Reading the interface of a minibinder against an LPD11 domain-containing protein

The surface covered by this binder is a mostly helical face of a bacterial LPD11 domain-containing protein, where aromatic and other hydrophobic side chains lie among charged ones, with loops completing the site.

Target sequence: MLTKKQNIELGRFALDIESHDEQFKYMLLNRLQTDCKYYLGYGNGNERRLWGETVEMHIEYMYIIYDSLKIKPEWLTEQQIKVYSDLMLQIKNDKNF

The starting minibinder, of 86 residues: MNFRDLSREEREAYIKKIIDKAAEEIEKRSGKKYSRSELREAFDDFLRPFGEIPNPEYPGPYNMPVNDENFEEQVLFFVMYFLKRR

Co-folded model of the target and the binder:
């Protein structure tokens, strides 16, 4: 579950992202996906390497950008974001065990 | 074009440009000045996911495109990354 501070930050980010063009959004979303692949691979589940700081926030940033795009990218679907979320949270929860 | 396609000199010059602009934006947003050394360390960490091949002599953004069209975005992505951790 996200803290109150994290939810405020996500709301601020959602407003900020709307001030940027689609090139900015595609580029940041692509960077965030790259971080997911890194976390799941060579990054060995190291949450501190994520642009979003935590798994939960990183995934929320991805959803916010994705939802703000008028034309969704062909290289990333909403279902894939959910898969990243499930896999990354599983690794995080396992490390806390 | 990725950083790995740039000469060493071109890569360092581009990183310096990004860090100089990032320092300016960080000060504007946070009111704080950070050393270029601290910014450089954070920038190397920021780019580490793009350099997945272990090469301690040349860590960095092997697959990140670098050009005048994405300069402002790269600066902002780094500034946001840096400030989340501060």
């Amino acid at each position: 579950m996200l803290t109150k501070k994290q939810n405020i930050e996500l709301g601020r980010f959602a407003l900020d992202i709307e001030s940027h063009d689609e090139q900015f959004k595609y580029m940041l979303l692509n960077r965030l996906q790259t971080d997911c692949k890194y976390y799941l691979g060579y990054g060995n589940g190291n949450e501190r390497r994520l642009w979003g700081e935590t798994v939960e926030m990183h995934i929320e940033y991805m959803y916010i950008i994705y939802d703000s795009l008028k034309i969704k990218p062909e290289w990333l679907t909403e279902q894939q974001i959910k898969v990243y979320s499930d896999l990354m949270l599983q690794i995080k929860n396992d490390k806390n065990f | 074009m990725n950083f790995r396609d740039l000469s060493r000199e071109e890569r360092e010059a581009y990183i310096k440009k990004i860090i100089d602009k990032a320092a300016e934006e960080i000060e504007k947003r946070s009111g704080k000045k950070y050393s270029r050394s601290e910014l450089r360390e954070a920038f190397d960490d920021f780019l580490r996911p793009f350099g997945e091949i272990p090469n301690p002599e040349y860590p960095g953004p092997y697959n990140m495109p670098v050009n005048d069209e994405n300069f402002e975005e790269q600066v902002l992505f780094f500034v946001m990354y840096f400030l989340k951790r501060r």

The binder meets the target through helix 2, the following loop and helix 3. All structures and changes in binding described here come from computation, and none has been checked by experiment. Each step mutates the best design so far, called the reference, which at first is the starting design.

Q: Binder Lys84, in helix 3, forms a salt bridge with target Glu9, rests on Trp51 and Tyr61, and hydrogen-bonds to that tyrosine. What happens to binding when the binder carries K84R?

A: Binding probably deteriorates, so lysine stays. Arginine makes the same contacts, which leaves the loss unexplained.

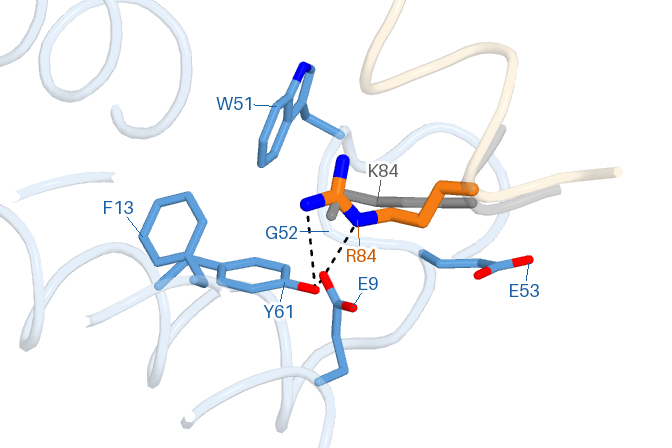
K84R beside target Glu9, Trp51 and Tyr61, with the old side chain gray, the new one orange and target residues blue. Here and below, any dashes link polar atoms that lie close in one sampled model; the text goes by what most predictions agree on, which may be fewer bonds.

Q: In helix 3, binder Leu76 touches target Phe24, while binder Phe77 lies against Phe24, Met27 and Leu28 and has a backbone hydrogen bond to Trp51. Would you estimate that L76V with F77Q strengthens, weakens or preserves binding?

A: It weakens binding greatly, by this estimate, and the pair is dropped. No reliable bound arrangement emerges. A shorter valine and a polar glutamine probably cover this hydrophobic patch poorly, though their effects cannot be separated.

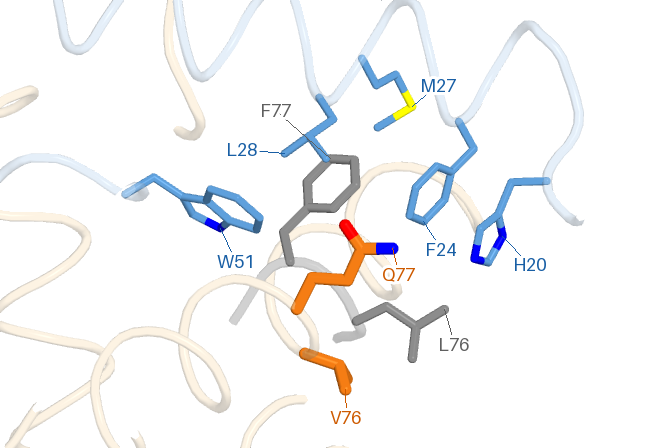
L76V and F77Q overlaid on the reference pose, near target Phe24, Met27, Leu28 and Trp51.

Q: Binder Glu52, in the loop, touches target Tyr38 and Tyr42. Binder Glu73, in helix 3, hydrogen-bonds to target Gln23, sits near Asp21, and shares Phe24 and Met27 with binder Phe77. How would E52P, E73A and F77E change engagement with the target?

A: They are predicted to weaken it severely and are not kept. The binder cannot be placed with confidence. Burying a charge at position 77 is one plausible cause among the three mutations.

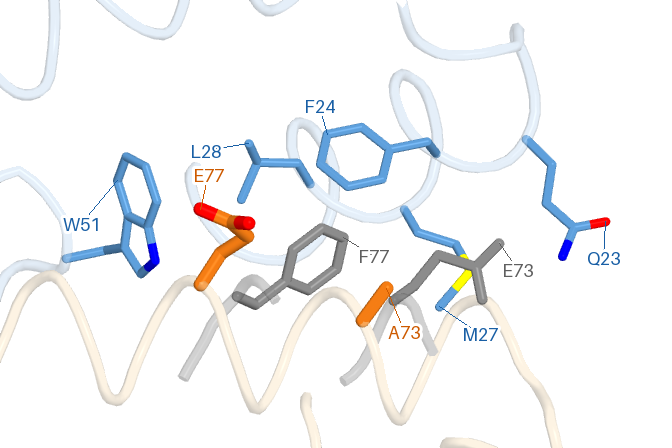
E73A and F77E overlaid on the reference pose, near target Gln23, Phe24, Met27 and Leu28.

Q: Binder Arg85, in helix 3, hydrogen-bonds to the backbone of target Arg48 and Leu50, and binder Phe77 covers the hydrophobic patch. After F77I and R85E, does the binder attach better?

A: No, it is predicted to attach less well, and the reference stands. Ile77 keeps the phenylalanine's contacts, whereas Glu85 loses the hydrogen bonds and lies against target Glu53. That meeting of like charges casts suspicion on R85E without isolating it.

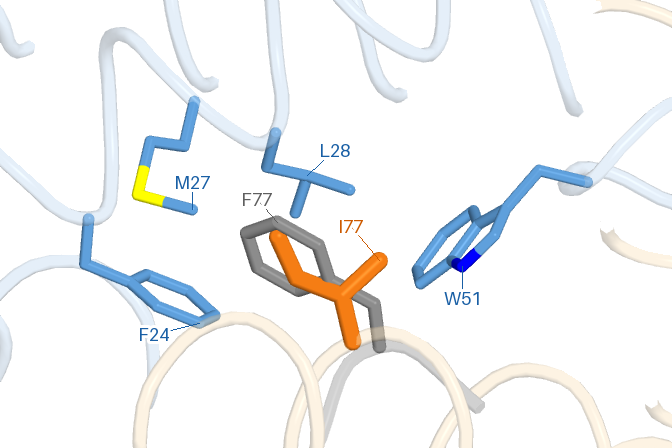
F77I among target Phe24, Met27, Leu28 and Trp51.

Q: Binder Pro49, in helix 2, rests on target Tyr38. Would P49R hurt how the binder sticks?

A: Yes, it is predicted to hurt badly, so proline stays. The variant finds no dependable pose. A compact proline ring can sit neatly against an aromatic face, and a long, charged arginine may not fit there.

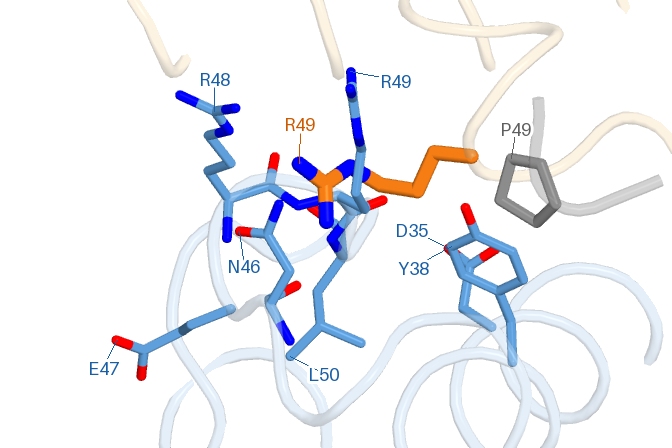
P49R overlaid on the reference pose, near target Asp35, Tyr38 and Arg49.

Q: Binder Phe50, also in helix 2, leans on target Arg31 and Thr34. What happens to binding with F50Y?

A: Binding probably improves, and this variant becomes the reference. Tyr50 stays on Arg31, though not steadily on Thr34, and binder Pro54 gains contact with target Tyr42. Tyrosine keeps a ring against the arginine, and its hydroxyl may suit these polar surroundings, although no new hydrogen bond appears.

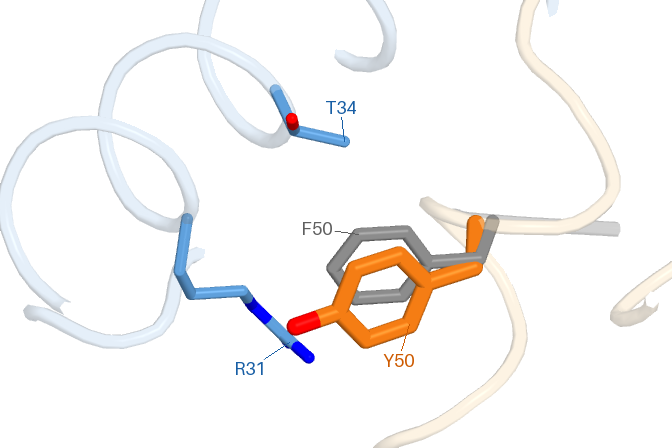
F50Y beside target Arg31 and Thr34.

Q: Binder Arg4 lies in a loop and has no lasting contact with the target. What is your best estimate: does R4K strengthen, weaken or preserve binding?

A: It preserves binding, by this estimate, and is not adopted. Lysine also stays clear of the target, so a swap that conserves charge presumably matters little here.

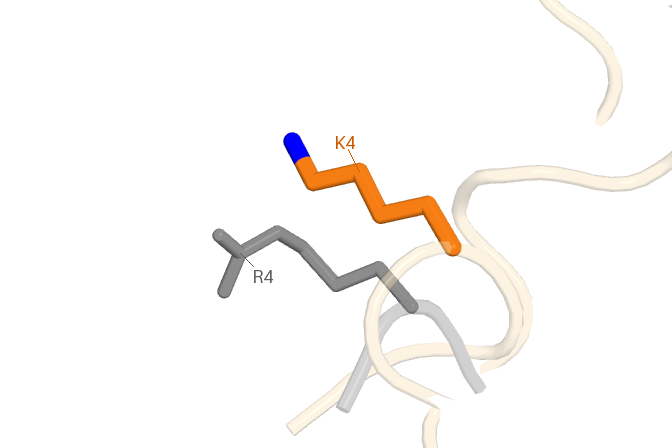
R4K, with no target residue near enough to be drawn.

Q: Binder Leu76 touches target Phe24, and binder Tyr81, farther along helix 3, lies against target Trp51. How would L76I with Y81K change engagement?

A: The pair sharply weakens predicted engagement and is discarded. No trustworthy complex forms in the model. Lysine removes an aromatic partner for Trp51, and isoleucine branches closer to the backbone than leucine; either could spoil the fit.

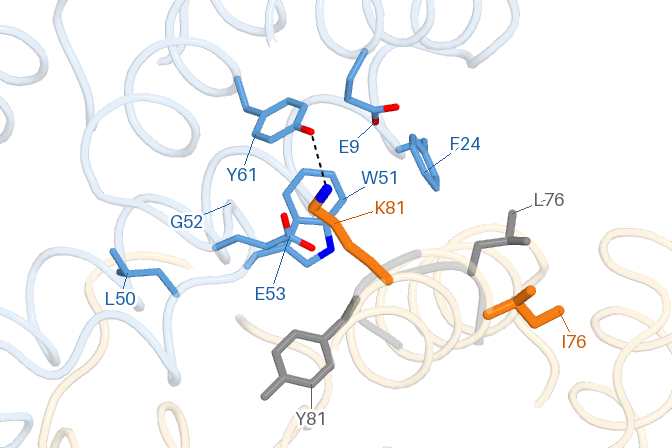
L76I and Y81K with target Phe24, Trp51, Glu53 and Tyr61.

Q: Binder Pro49 rests on target Tyr38, and binder Glu69, in helix 3, has a backbone hydrogen bond to target Gln23. Does the binder attach better after P49G and E69I?

A: No, it is expected to attach far less well, and neither is kept. Gly49 only grazes Tyr38, and Ile69 hardly reaches Gln23. In the binder's loop, Glu52 leaves target Tyr38 and Ile53 leaves target Thr34. Flexible glycine may loosen this region, though E69I could contribute.

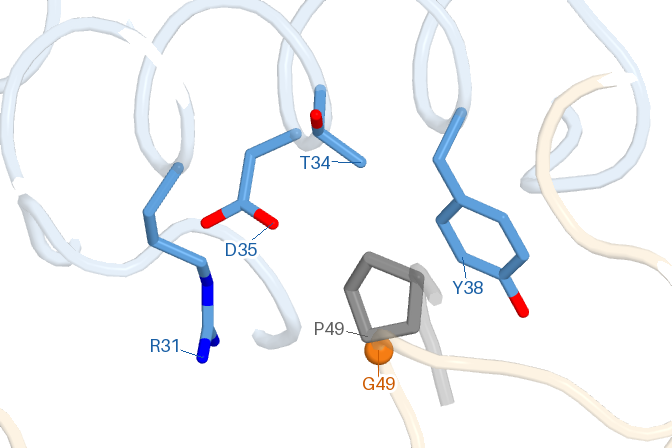
P49G near target Arg31, Thr34, Asp35 and Tyr38.

Q: Binder Pro49 and Ile53 touch target Tyr38 and Thr34, respectively. Binder Arg85 now hydrogen-bonds to the backbone of target Arg48, Leu50 and Trp51 and touches Glu53. Would P49M, I53L and R85P hurt binding?

A: Yes, they are predicted to hurt a great deal, and the reference holds. The binder's placement becomes uncertain. Proline at 85 cannot donate arginine's hydrogen bonds, and losing the ring at 49 may add to the damage.

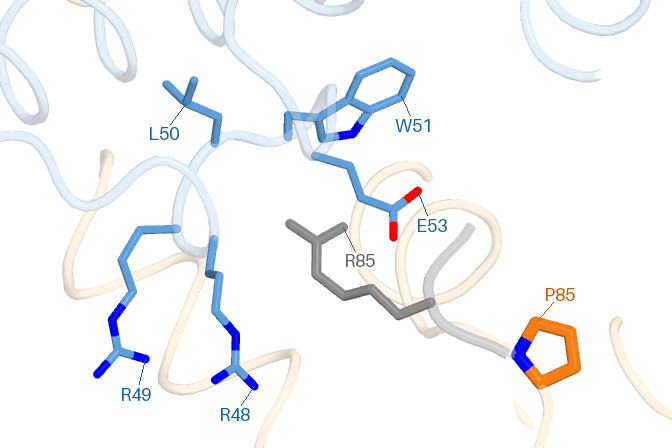
R85P overlaid on the reference pose, near target Arg48, Leu50, Trp51 and Glu53.

Q: Binder Pro49 and Glu52 both contact target Tyr38. What happens to binding when the binder carries P49E and E52Q?

A: Binding probably deteriorates sharply, and both are set aside. There is no reliable pose to inspect. The result fits a need for proline at 49, but a share for E52Q cannot be excluded.

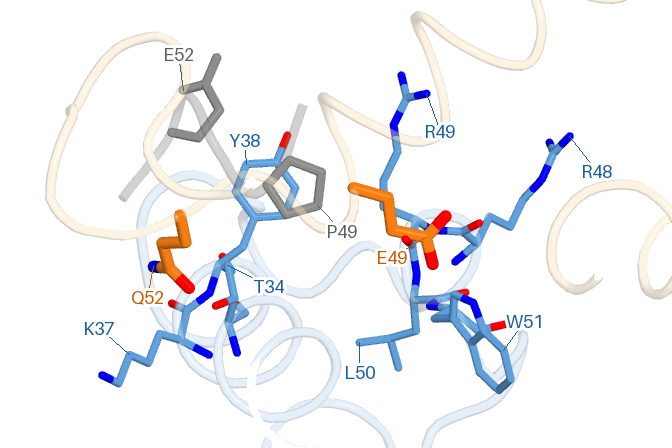
P49E and E52Q overlaid on the reference pose, near target Thr34, Lys37, Tyr38 and Arg49.

Q: Binder Glu52 touches target Tyr38, while binder Lys84 pairs with target Glu9 and contacts Trp51, Glu53 and Tyr61. Would you estimate that E52K with K84R strengthens, weakens or preserves binding?

A: It weakens binding, by this estimate, so the reference is unchanged. Lys52 has no stable contact, and Arg84 keeps its partners except Glu53. Binder Ile53, Pro54 and Glu69 lose contacts too. Since K84R is unfavorable alone, the cost of E52K remains unclear.

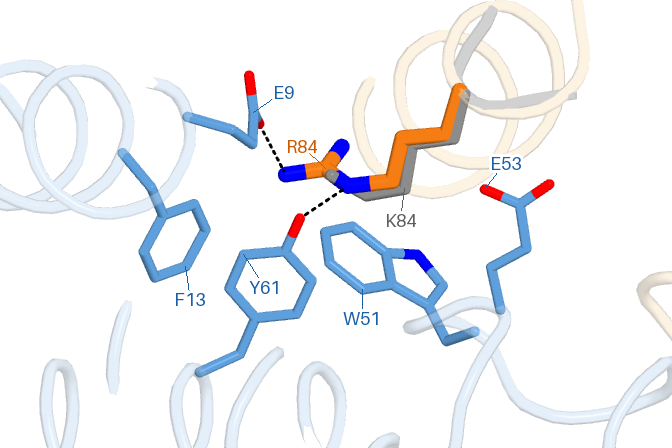
K84R with target Glu9, Trp51, Glu53 and Tyr61.

Q: Binder Glu73 contacts target Gln23, Phe24 and Met27 near the like-charged Asp21, and binder Lys84 bridges to target Glu9. How would E73K with K84Q change engagement?

A: Computed engagement weakens greatly, and the pair is rejected. Lys73 gains a salt bridge to Asp21 but leaves Phe24. Gln84 loses Glu9 and only brushes target Trp51, Glu53 and Tyr61. The binder's loop contacts also shift, with Tyr58 reaching target Tyr26 and Asn30. The new salt bridge apparently cannot make up for what is lost.

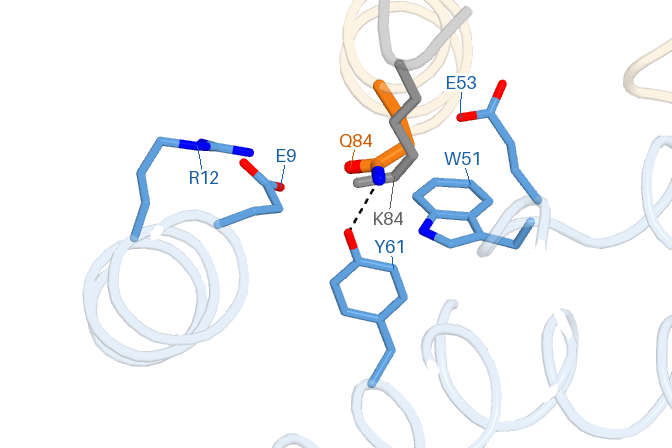
K84Q near target Glu9, Trp51, Glu53 and Tyr61.

Q: Binder Asp45, in helix 2, forms a salt bridge with target Arg49. After D45Y, does the binder attach better than before?

A: No, it is predicted to attach much less well, so aspartate stays. Tyr45 lies against target Arg48 and Arg49, and binder Tyr58 reaches target Lys37, but binder Glu52, Ile53 and Glu69 lose contacts. Aromatic packing seems a poor substitute for the charge pair.

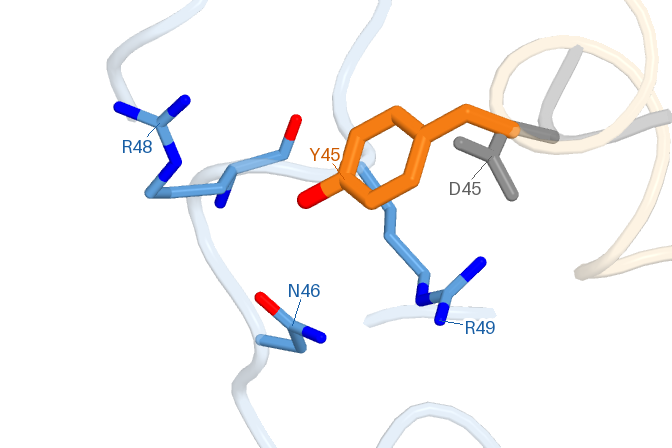
D45Y beside target Asn46, Arg48 and Arg49.

Q: The binder's own Arg48, in helix 2, presses against the like-charged target Arg49, and binder Phe77 covers target Phe24, Met27 and Leu28. Would R48V with F77I hurt how the binder sticks?

A: No, it is actually predicted to help, and both enter the reference. Val48 touches target Tyr38 and Arg49, and Ile77 retains the old contacts. Binder Asn70 gains a hydrogen bond to target Gln23, while binder Ile53 leaves target Thr34 and binder Arg85 loses its bond to Trp51. Relief of charge repulsion is a plausible reason for the gain, but neither mutation is tested alone.

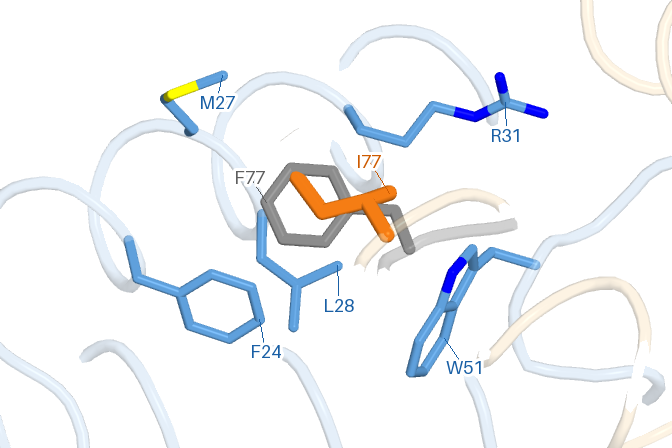
F77I with target Phe24, Met27, Leu28, Arg31 and Trp51.

Q: Binder Phe46, in helix 2, rests on target Arg31 and has a backbone hydrogen bond to it. In helix 3, binder Asn70 contacts target Gln23 and Met27, and binder Gln74 skims Met27. What happens to binding with F46Y, N70Q and Q74G?

A: Binding probably stays level, and the set is not carried forward. Tyr46 holds Arg31 as before, Gln70 keeps its packing without the hydrogen bond, and Gly74 remains marginal. Binder Asp45 adds a backbone hydrogen bond to target Arg49. These small changes may be harmless or may cancel out.

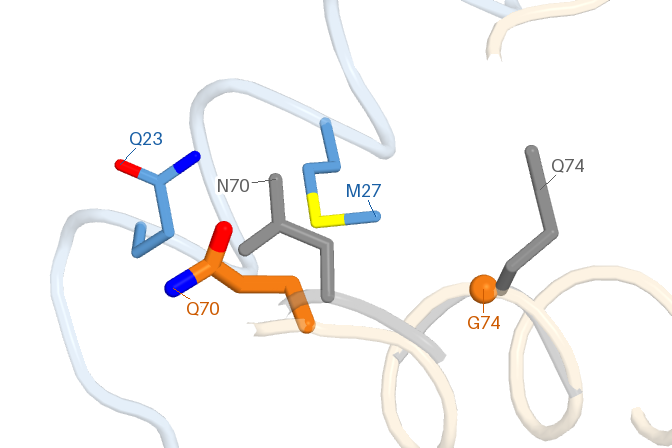
N70Q and Q74G beside target Gln23 and Met27.

Q: Binder Pro49 now shares target Tyr38 with binder Val48. Would you estimate that P49L strengthens, weakens or preserves binding?

A: It weakens binding greatly, by this estimate, and proline remains. Leu49 reaches target Arg31, Tyr38 and Arg49, but binder Val48 loses its partners and binder Tyr50 loses a contact it had regained with target Thr34. Being hydrophobic is apparently not enough: proline's shape or rigidity may position its neighbors.

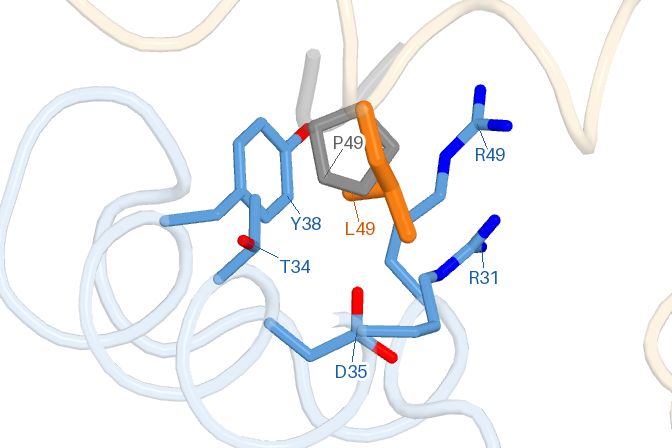
P49L among target Arg31, Thr34, Tyr38 and Arg49.

Q: Binder Ile53 lightly brushes target Tyr42, and binder Asn70 hydrogen-bonds to target Gln23 and touches Met27. Binder Glu73 lies on target Gln23, Phe24 and Met27, close to Asp21. How would I53P, N70E and E73N change engagement?

A: They strengthen predicted engagement and join the reference. Pro53 makes no lasting contact, Glu70 touches Met27, and Asn73 keeps Phe24 and Met27 without placing a negative charge beside Asp21. Binder Glu52 gains a hydrogen bond to the backbone of Tyr42. Reduced repulsion and a stiffer loop could both help, but the credit belongs to the set.

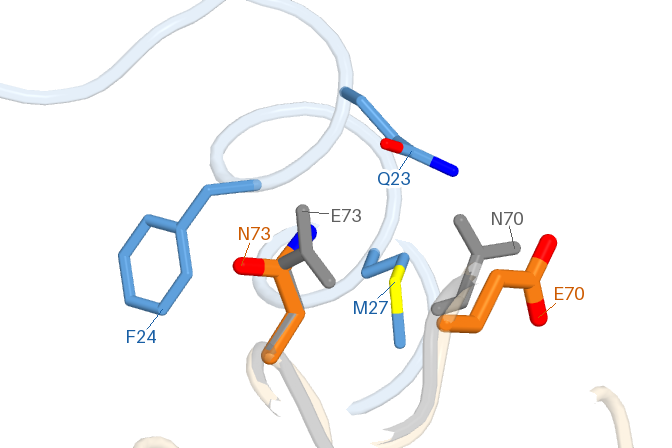
N70E and E73N beside target Gln23, Phe24 and Met27.

Q: Binder Phe46 lies against target Arg31, and binder Ile77 covers target Phe24, Met27 and Leu28. Would F46S with I77M hurt binding?

A: Yes, it is predicted to hurt severely, and the reference is retained. No convincing bound pose is found. Serine lacks the ring that phenylalanine and tyrosine offer Arg31, which may explain the loss, though the more flexible methionine could also matter.

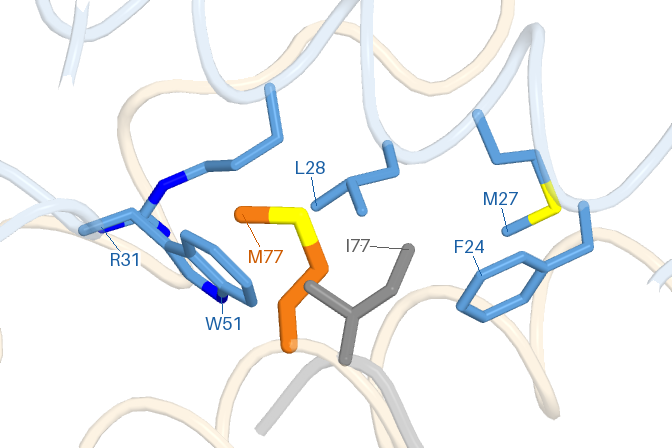
I77M overlaid on the reference pose, near target Phe24, Met27, Leu28 and Trp51.

The best design overall carries R48V, F50Y, I53P, N70E, E73N and F77I. It is predicted to bind far better than the starting design, and its interface is modelled with confidence.

Final sequence: MNFRDLSREEREAYIKKIIDKAAEEIEKRSGKKYSRSELREAFDDFLVPYGEPPNPEYPGPYNMPVNDEEFENQVLIFVMYFLKRR

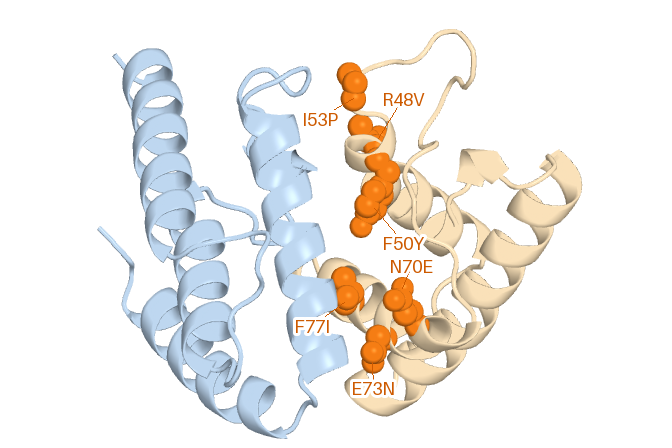
The final complex, with the target pale blue, the binder pale orange and side chains that differ from the start as orange spheres.

In binder helix 2, the predictions favor aspartate at 45 to pair with target Arg49, aromatic rings at 46 and 50 against target Arg31, with tyrosine preferred at 50, and proline at 49 against target Tyr38. Every variant lacking that proline fares far worse. The best design also has a neutral valine at 48, and its loop residues Glu52 and Pro54 meet target Tyr42.

In binder helix 3, they favor hydrophobic side chains at 76 and 77, leucine followed by isoleucine or phenylalanine, over the patch of target Phe24, Met27 and Leu28. The best design keeps Met80 on target Phe13 and Trp51, and Tyr81 on Trp51. Lysine at 84, paired with target Glu9, is preferred even to arginine, while arginine at 85 supplies hydrogen bonds to the target backbone.

The predictions argue against replacing binder Asp45 or Pro49. With less certainty, because those mutations come in groups, they also discourage polar or charged residues at 77, removing the rings at 46 and 81, and placing like charges beside target Asp21, Arg49 or Glu53.